# Designing an antibody against an OmpA-like domain

The surface that this antibody covers is mostly helical, with hydrophobic side chains lying beside exposed glutamates and the target's N-terminus at one edge. The target is an OmpA-like domain-containing protein from Flavobacteriaceae, and the binder is an Fv made of heavy and light variable domains.

Target sequence: MIQVTQGDDLAKVFKIENIYFDFDKSNIRYDASVQLAKILEVMQEYPKMKIDVRSHTDSRGSDSYNMALSDRRVKSTIKWLIANGVSADRLTGRGYGESQLTNHCSNGVDCSKEEHQANRRSEFIIVSME

Starting design: VH: QVQLVESGGGLVKPGGSLRLSCVSSGFTFSSYRMSWVRQAPGGGLEWVANIYNLPSVNYYVDSVKGRFTSSRDNTKNSLFLQLNSLRAEDTGIYYCTRLRLPVDNWGQGTLVTVSS VL: DVVLTQSPLSLPVILGQPASISCRSSQSVVESNPLNSLNWFQQRPGQSPRRLIYKISNRDSGVPERFSGSGSGTDFTLEISRVEAEDVGIYYCMQRHGLQFTFGQGTKVEIK

A model of the two together, with the target as the first chain:
Amino acid sequence: MIQVTQGDDLAKVFKIENIYFDFDKSNIRYDASVQLAKILEVMQEYPKMKIDVRSHTDSRGSDSYNMALSDRRVKSTIKWLIANGVSADRLTGRGYGESQLTNHCSNGVDCSKEEHQANRRSEFIIVSME
Amino acid sequence: QVQLVESGGGLVKPGGSLRLSCVSSGFTFSSYRMSWVRQAPGGGLEWVANIYNLPSVNYYVDSVKGRFTSSRDNTKNSLFLQLNSLRAEDTGIYYCTRLRLPVDNWGQGTLVTVSS
Amino acid sequence: DVVLTQSPLSLPVILGQPASISCRSSQSVVESNPLNSLNWFQQRPGQSPRRLIYKISNRDSGVPERFSGSGSGTDFTLEISRVEAEDVGIYYCMQRHGLQFTFGQGTKVEIK
């Protein structure tokens, strides 16, 4: 039985793949829209669920640049969900830039493309099930 | 009251084309994913397509990929299914549907017959 | 690909008696997963299909209490506790798997 609790990442709980953006862009690509459609379907089955959308970059680029980029990506993601029928009061979010890396790959550290890729992610954190 | 009304079915030869329409009312059409489901003469149901809003993600059953294209016009509350390269096995009743909780909605269906 | 196998394919029933329809899936249904759910549909003669049961055991709005769904894993059952004349028709199980929907072959319910 899958357990769904506040604080869980909806995408991890339901094995929905990460969404990706083109370099320096925030528009929703077709492949991202397929994964967002799965997020949408879950949210429609849990009609009271509220989520916090988070976007993260790798450490390449300045902190302020990455914060702004990730914030635009969250806004695009939320806009897509609203356009597909999710009420705006069920959605919050902001960009995190490079402030929450998953590995040691901070600015100036020599890391592989795969290690940087691991930090480029979106999260769909369950705020409320009620 | 939610209503879905399909049209555009008919008799067509193999290799031909048809364009099905579904006009909706009684709900905010642009807010919902819509679906096409078809029913073969023997009664079998087959989901054909999902049509999301913006940006459009259309997901199709494998047997119709590359031949069928669905679209929507939110200003006309209308859903469309373009059927190309039709085959005998595409014969059936085509339903437009909105599958959601706590109740689903189906049109009456439109008959497509593919015959020499 | 998901394959749903219904049993029986034809089910003669007597008014007022119980009836039971089985559905077996080639892929396990994970309870509480909206992207992998098992549902039941009814189609009365001359009508469009209608959902009866969603997520294994939940009745849709307006569905009589005589209809119930149960099961887990790969094996599922729709039960009608007391068959009424209006219950004649074809019953389908359906499994959602991601963005894909798959129907069973259908079970034709008829009054003896």
């Amino acid at each position: 039985m899958i357990q769904v609790t506040q604080g869980d990442d909806l995408a991890k709980v339901f094995k929905i793949e990460n969404i990706y953006f083109d370099f320096d862009k925030s528009n929703i690509r077709y492949d991202a829209s397929v994964q967002l459609a799965k997020i949408l379907e879950v949210m429609q089955e849990y009609p009271k669920m509220k989520i916090d959308v988070r976007s993260h970059t790798d450490s390449r680029g300045s902190d302020s640049y990455n914060m702004a980029l990730s914030d635009r990506r969250v806004k695009s993601t939320i806009k897509w969900l609203i356009a597909n029928g999710v009420s705006a009061d069920r959605l919050t979010g902001r960009g995190y830039g490079e402030s929450q890396l998953t590995n040691h790959c901070s600015n100036g550290v020599d890391c592989s493309k795969e290690e940087h890729q691991a930090n480029r992610r979106s999260e769909f954190i369950i705020v409320s099930m009620e | 009251q939610v209503q879905l009304v399909e049209s555009g079915g008919g008799l067509v030869k193999p290799g031909g084309s048809l364009r099905l329409s579904c006009v909706s009312s009684g709900f905010t059409f642009s807010s919902y994913r819509m679906s096409w489901v078809r029913q073969a003469p023997g009664g079998g149901l087959e989901w054909v397509a999902n049509i999301y809003n913006l940006p459009s993600v259309n997901y199709y059953v494998d047997s119709v990929k590359g031949r069928f294209t669905s679209s929507r016009d939110n200003t006309k509350n209308s859903l469309f299914l373009q059927l190309n390269s039709l085959r005998a096995e595409d014969t059936g009743i085509y339903y437009c549907t909105r599958l959601r909780l706590p109740v689903d909605n189906w049109g009456q269906g439109t008959l497509v017959t593919v015959s020499s | 690909d998901v394959v749903l196998t219904q049993s029986p394919l034809s089910l003669p029933v007597i008014l007022g008696q119980p009836a039971s329809i089985s559905c077996r899936s080639s892929q396990s249904v994970v309870e509480s997963n909206p992207l992998n759910s098992l549902n039941w549909f009814q189609q009365r003669p001359g009508q469009s299909p209608r959902r009866l049961i969603y997520k294994i055991s939940n009745r849709d709005s307006g569905v009589p209490e005589r209809f119930s769904g149960s099961g887990s894993g790969t094996d599922f059952t729709l039960e009608i506790s007391r068959v009424e004349a209006e219950d004649v028709g074809i019953y389908y199980c359906m499994q959602r798997h991601g963005l894909q929907f798959t129907f069973g072959q259908g079970t034709k319910v008829e009054i003896k």

Residues are numbered sequentially along each chain, not by an antibody scheme. All structures here, and all verdicts on whether binding rises, falls or holds, are computed rather than measured.

In the starting model, heavy R33 and light R96 form salt bridges with target E41, and light K55 pairs with target E45. CDR-H2 lies across the helices bearing target A37 and N84, while CDR-L1 covers target I2, F14 and V42. Each step alters the working design, meaning the best design so far.

## Step 1: heavy S56V

The heavy S56V mutant looks like a wash in the prediction. This CDR-H2 serine only grazes target Y30, and valine makes no lasting contact, so its added hydrophobic surface apparently goes unused. The working design keeps serine.

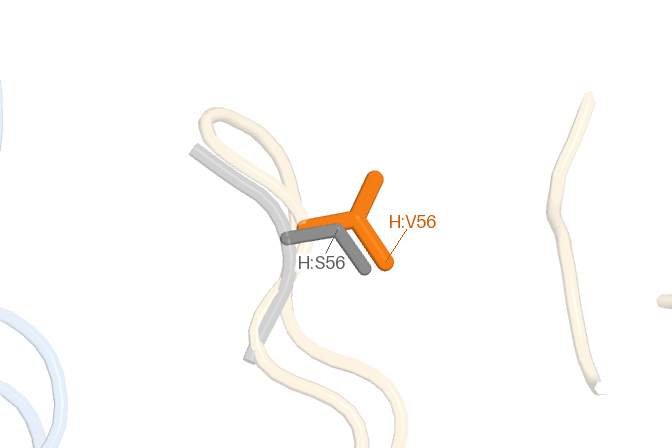
Heavy S56V, with no target residue near enough to draw; close-ups show the old side chain in gray, the new in orange and target residues in blue. Dashes in these pictures mark polar contacts in a single prediction; a bond that most other predictions lack is treated as absent in the text.

## Step 2: heavy Y52R + heavy N58F

One would expect the heavy Y52R + N58F variant to bind far more weakly than the working design. In CDR-H2, heavy Y52 rests against target A37, L40 and E41 and hydrogen-bonds to that glutamate, while heavy N58 just brushes target Y30.

The variant cannot be placed reliably on the target, so its contacts are unknown. Losing a well-seated aromatic ring is a plausible cause, but the two substitutions are not separated. Both are dropped.

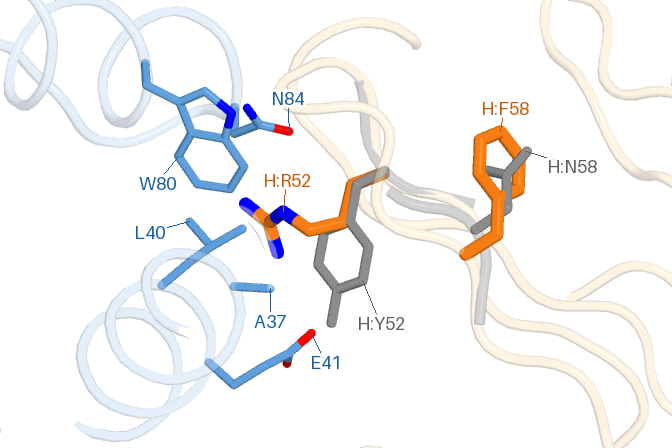
Heavy Y52R + N58F, laid onto the earlier design's pose, with target A37, L40, E41, W80 and N84.

## Step 3: light N33K

Predicted binding after light N33K is reduced. The CDR-L1 asparagine sits against target I2 and F14, whereas lysine hardly reaches I2. Light V30 also loses target I2, and light P34 loses target V42 and E45, although light K55 gains packing against E45. A long, charged side chain seems to unsettle the loop on this hydrophobic patch, and asparagine stays.

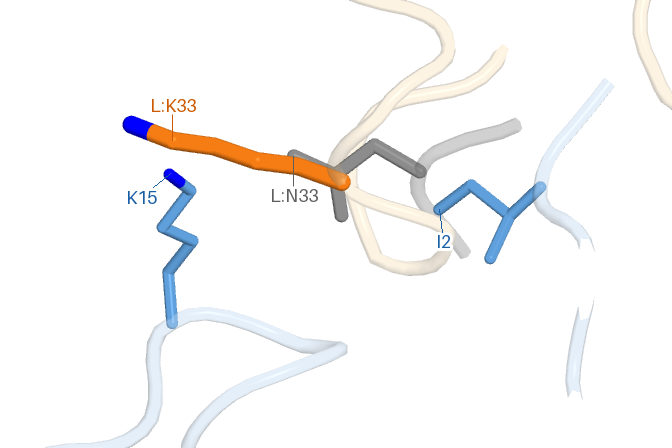
Light N33K, with the old binder laid onto the new pose, beside target I2 and K15.

## Step 4: heavy N53L

As modelled, the heavy N53L mutant looks like an improvement. The CDR-H2 asparagine hydrogen-bonds to the backbone of target A83 and, through its own backbone, to target N84. Leucine stays against N84 without those bonds.

Nearby, heavy L54 loses its backbone bond to target N84 but meets A83, and heavy V57 leaves target S33. Heavy Y59 gains contact with target Y30 and a hydrogen bond to the target S33 backbone. The benefit may therefore come from the whole loop settling differently. Heavy N53L joins the working design.

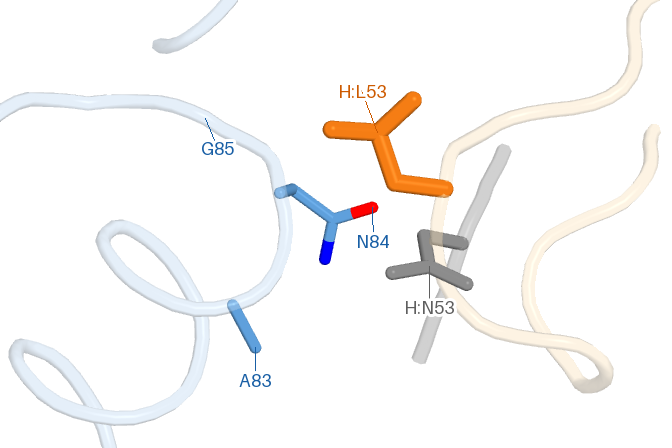
Heavy N53L beside target A83, N84 and G85.

## Step 5: heavy Y59D

One would expect the heavy Y59D variant to bind more weakly than the working design. This CDR-H2 tyrosine lies against target Y30, V34 and A37 and hydrogen-bonds with target S33. Aspartate holds none of these contacts, probably because it is too short and polar to replace the ring. Heavy L54 trades target A83 for W80 and a backbone bond to N84, while light L99 loses target V34. Tyrosine is retained.

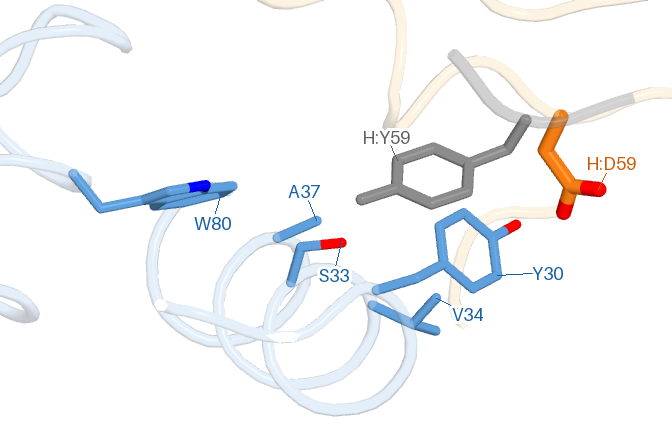
Heavy Y59D with target Y30, S33, V34, A37 and W80.

## Step 6: heavy L53H

Computed binding after heavy L53H is reduced. Histidine touches target N84 just as leucine does, but heavy Y59 loses its contact with target Y30 and a hydrogen bond to S33, and light L99 loses target V34. New backbone hydrogen bonds, from heavy N58 to target Y30 and light S32 to target Y46, apparently do not compensate. Heavy position 53 again seems to act through other residues, and leucine stays.

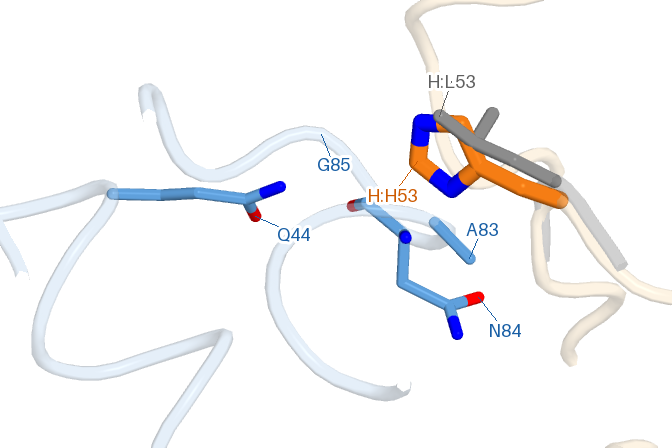
Heavy L53H with target Q44, A83, N84 and G85.

## Step 7: heavy L54S + light Q100R

The heavy L54S + light Q100R mutant looks like a gain in predicted binding. In CDR-H2, leucine's packing against target A83 and N84 gives way to a hydrogen bond from the serine backbone to N84. Light position 100, in CDR-L3, has no stable target contact as either glutamine or arginine. Only the heavy substitution visibly alters the interface, but an indirect effect of the arginine cannot be excluded. Both are carried forward.

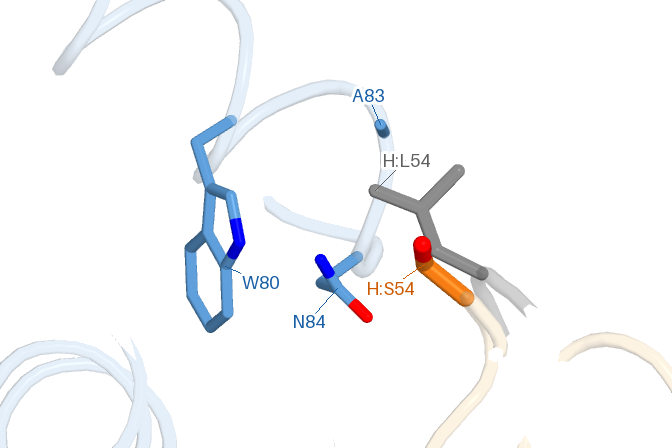
Heavy L54S beside target W80, A83 and N84.

## Step 8: heavy L53M + heavy S54L

One would expect the heavy L53M + S54L variant to hold the target more weakly than the working design. Methionine keeps the contact with target N84 and adds a backbone hydrogen bond to it. The restored leucine keeps serine's backbone bond and leans on target A83 and N84. These richer contacts do not explain the decline, and neither substitution can be blamed alone. Neither is kept.

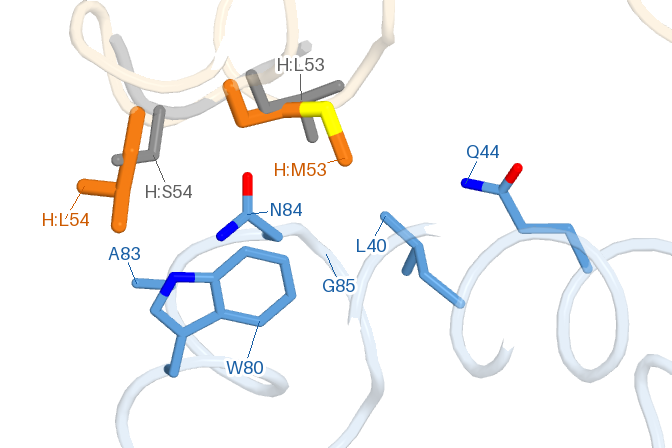
Heavy L53M + S54L with target L40, Q44, W80, A83, N84 and G85.

## Step 9: heavy V57F

Predicted binding after heavy V57F is improved. In the working design, this CDR-H2 valine touches target S33 and W80. Phenylalanine keeps both and extends over target Y30, V34 and A37, although heavy Y52 loses its packing against target E41. A broad aromatic ring seems well suited to covering small helical residues while meeting the target's own aromatics. Heavy V57F enters the working design.

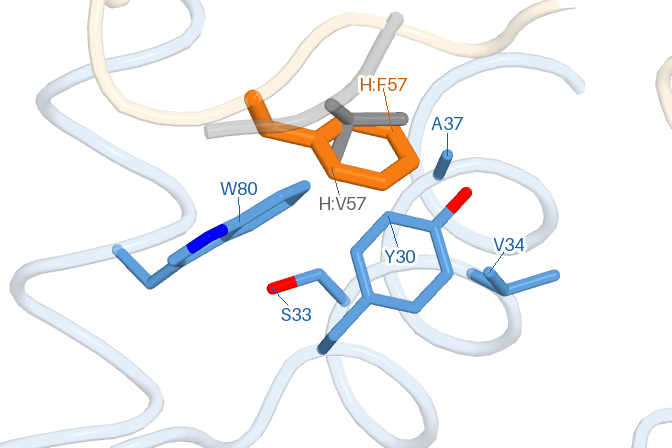
Heavy V57F with target Y30, S33, V34, A37 and W80.

## Step 10: heavy R100K

Honestly, the heavy R100K mutant looks like a wash in the model. The CDR-H3 arginine only skims target Q44, and lysine makes no persistent contact. The positive charge is conserved and there appears to be little to lose. Arginine remains.

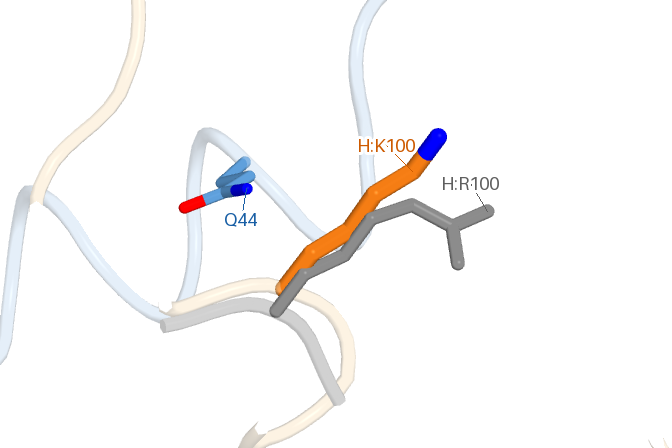
Heavy R100K near target Q44.

## Step 11: heavy S54T + light S32R

One would expect the heavy S54T + light S32R variant to bind about as tightly as the working design. Heavy S54 now touches target A83 as well as bonding to N84, and threonine keeps only the A83 contact.

In CDR-L1, serine's glancing contacts become arginine's packing against target M1 and a backbone hydrogen bond to target Y46. Light E31 also engages target M1 and the I2 backbone. Gains and losses may cancel, or all may be small. Neither substitution is adopted.

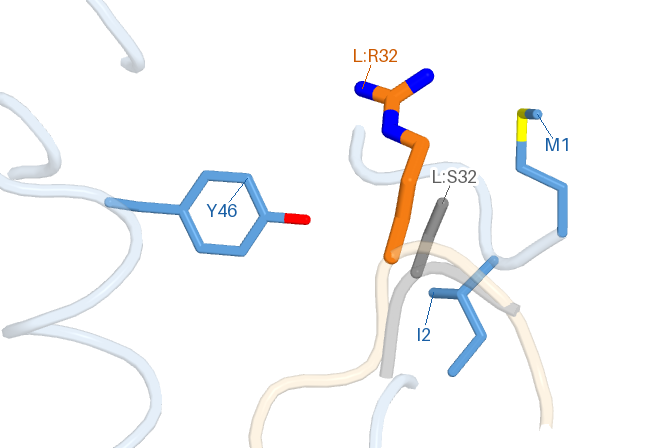
Light S32R with target M1, I2 and Y46.

## Step 12: heavy F57I

Computed binding after heavy F57I is sharply reduced. Of the patch that phenylalanine covers, isoleucine reaches only target W80. Heavy Y52 regains target E41, and heavy Y59 regains target Y30 and the S33 backbone, without making up the loss. Together with the valine comparison, this suggests that hydrophobicity alone is insufficient and that the ring's reach and flat shape matter. Phenylalanine stays.

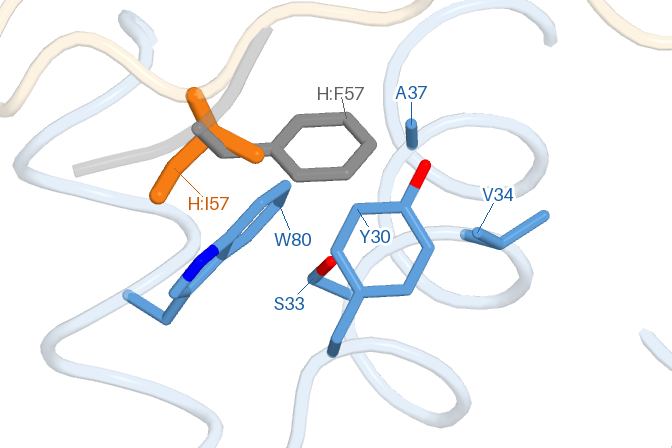
Heavy F57I with target Y30, S33, V34, A37 and W80.

## Step 13: light N33S

The light N33S mutant looks like an even trade in the prediction. Serine preserves asparagine's contacts with target I2 and F14, and light E31 settles against I2. Set beside the lysine result, this suggests that the position accepts compact, neutral side chains. The working design keeps asparagine.

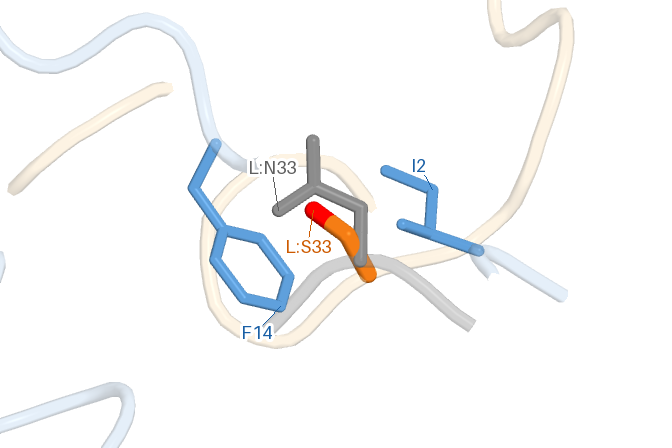
Light N33S beside target I2 and F14.

## Step 14: heavy L101V

One would expect the heavy L101V variant to bind about as well as the working design. This CDR-H3 leucine, which initially rests on target E45, now scarcely meets it, and the shorter valine has no consistent contact. The position seems to contribute little directly, and leucine is left in place.

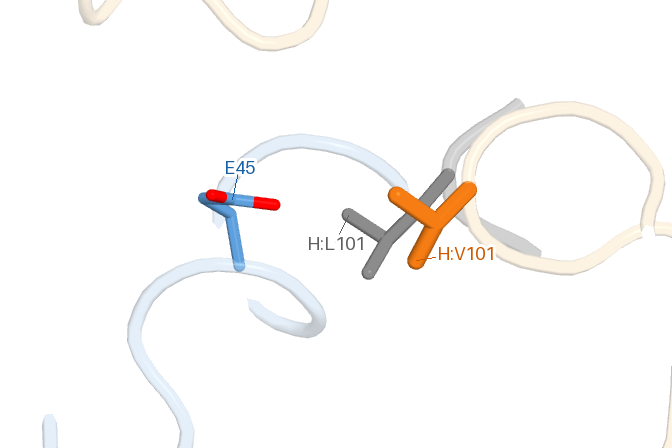
Heavy L101V near target E45.

## Step 15: light E31L + light S32I

Predicted binding after light E31L + S32I is essentially unchanged. Both original CDR-L1 residues make only faint contacts around the target's N-terminus. Leucine lies against target M1 and I2, and isoleucine forms a backbone-to-backbone hydrogen bond with I2. Chain ends are often mobile, which may limit the value of such contacts. The pair is not carried forward.

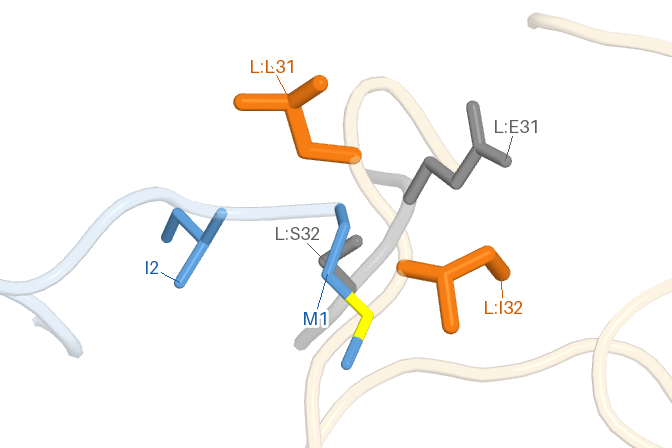
Light E31L + S32I with target M1 and I2.

## Step 16: light L99P

As modelled, the light L99P mutant looks like a large step backward. The CDR-L3 leucine spans target V34, A37 and K38. Proline touches only K38, and heavy F57 also loses target A37. Proline's shorter reach and constrained backbone may both disrupt the packing where the two chains meet on this helix. Leucine is retained.

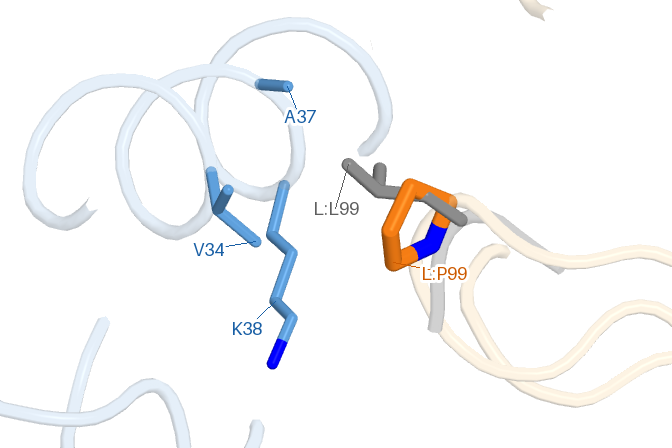
Light L99P with target V34, A37 and K38.

## Step 17: light E31A

One would expect the light E31A variant to bind about as tightly as the working design. Glutamate and alanine alike only brush target M1 and I2, so the charge at this CDR-L1 position appears dispensable. The working design is unchanged.

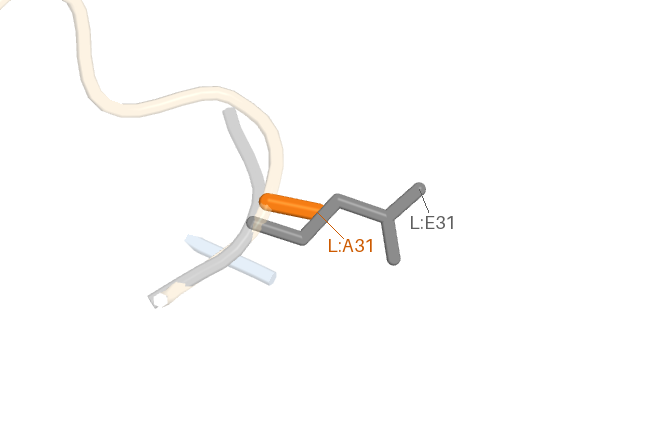
Light E31A, with no target residue close enough to be drawn.

## The final design: heavy N53L + L54S + V57F and light Q100R

The best design overall is the one reached in step 9. It is predicted to bind far better than the start, and its interface is modelled with confidence.

Final design: VH: QVQLVESGGGLVKPGGSLRLSCVSSGFTFSSYRMSWVRQAPGGGLEWVANIYLSPSFNYYVDSVKGRFTSSRDNTKNSLFLQLNSLRAEDTGIYYCTRLRLPVDNWGQGTLVTVSS VL: DVVLTQSPLSLPVILGQPASISCRSSQSVVESNPLNSLNWFQQRPGQSPRRLIYKISNRDSGVPERFSGSGSGTDFTLEISRVEAEDVGIYYCMQRHGLRFTFGQGTKVEIK

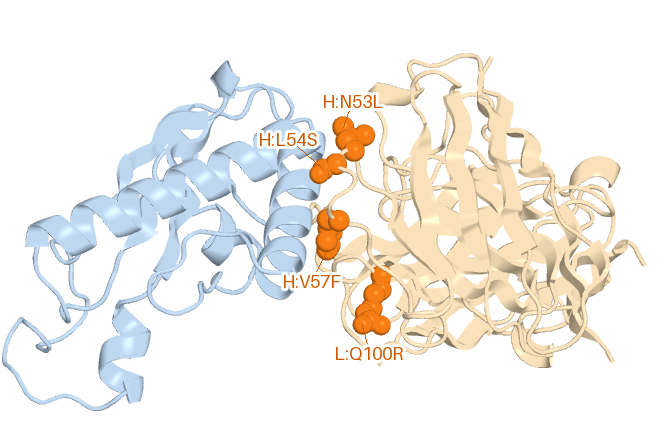
The whole final complex, with the target in pale blue, the binder in pale orange and the side chains that differ from the start as orange spheres.

## What this target wants from a binder

The predictions favor broad packing over target Y30, V34, A37 and W80. That means an aromatic ring at heavy 57, supported by tyrosine at heavy 59 and leucine at light 99. Heavy Y52, against target A37 and L40, also seems worth preserving, though it is changed only in a pair. Beside target A83 and N84, they favor leucine at heavy 53 and a small polar residue at heavy 54, where serine's benefit is not separated from that of light Q100R.

Positive partners for the target's glutamates appear in both the starting and final models: heavy R33 and light R96 for E41, and light K55 for E45. So does the hydrophobic cover that light P34 and L35 give target F14, I16 and V42. None of these binder residues is tested by substitution. At light 33, the predictions favor a compact, neutral side chain, while the changes tried at light 31 and 32 and heavy 100 and 101 make little difference.

The predictions argue against a branched aliphatic residue at heavy 57, aspartate at heavy 59, histidine at heavy 53, lysine at light 33 and proline at light 99, as well as the heavy pairs Y52R + N58F and L53M + S54L. They reward a close fit on the target's helices more than extra contacts at its N-terminus.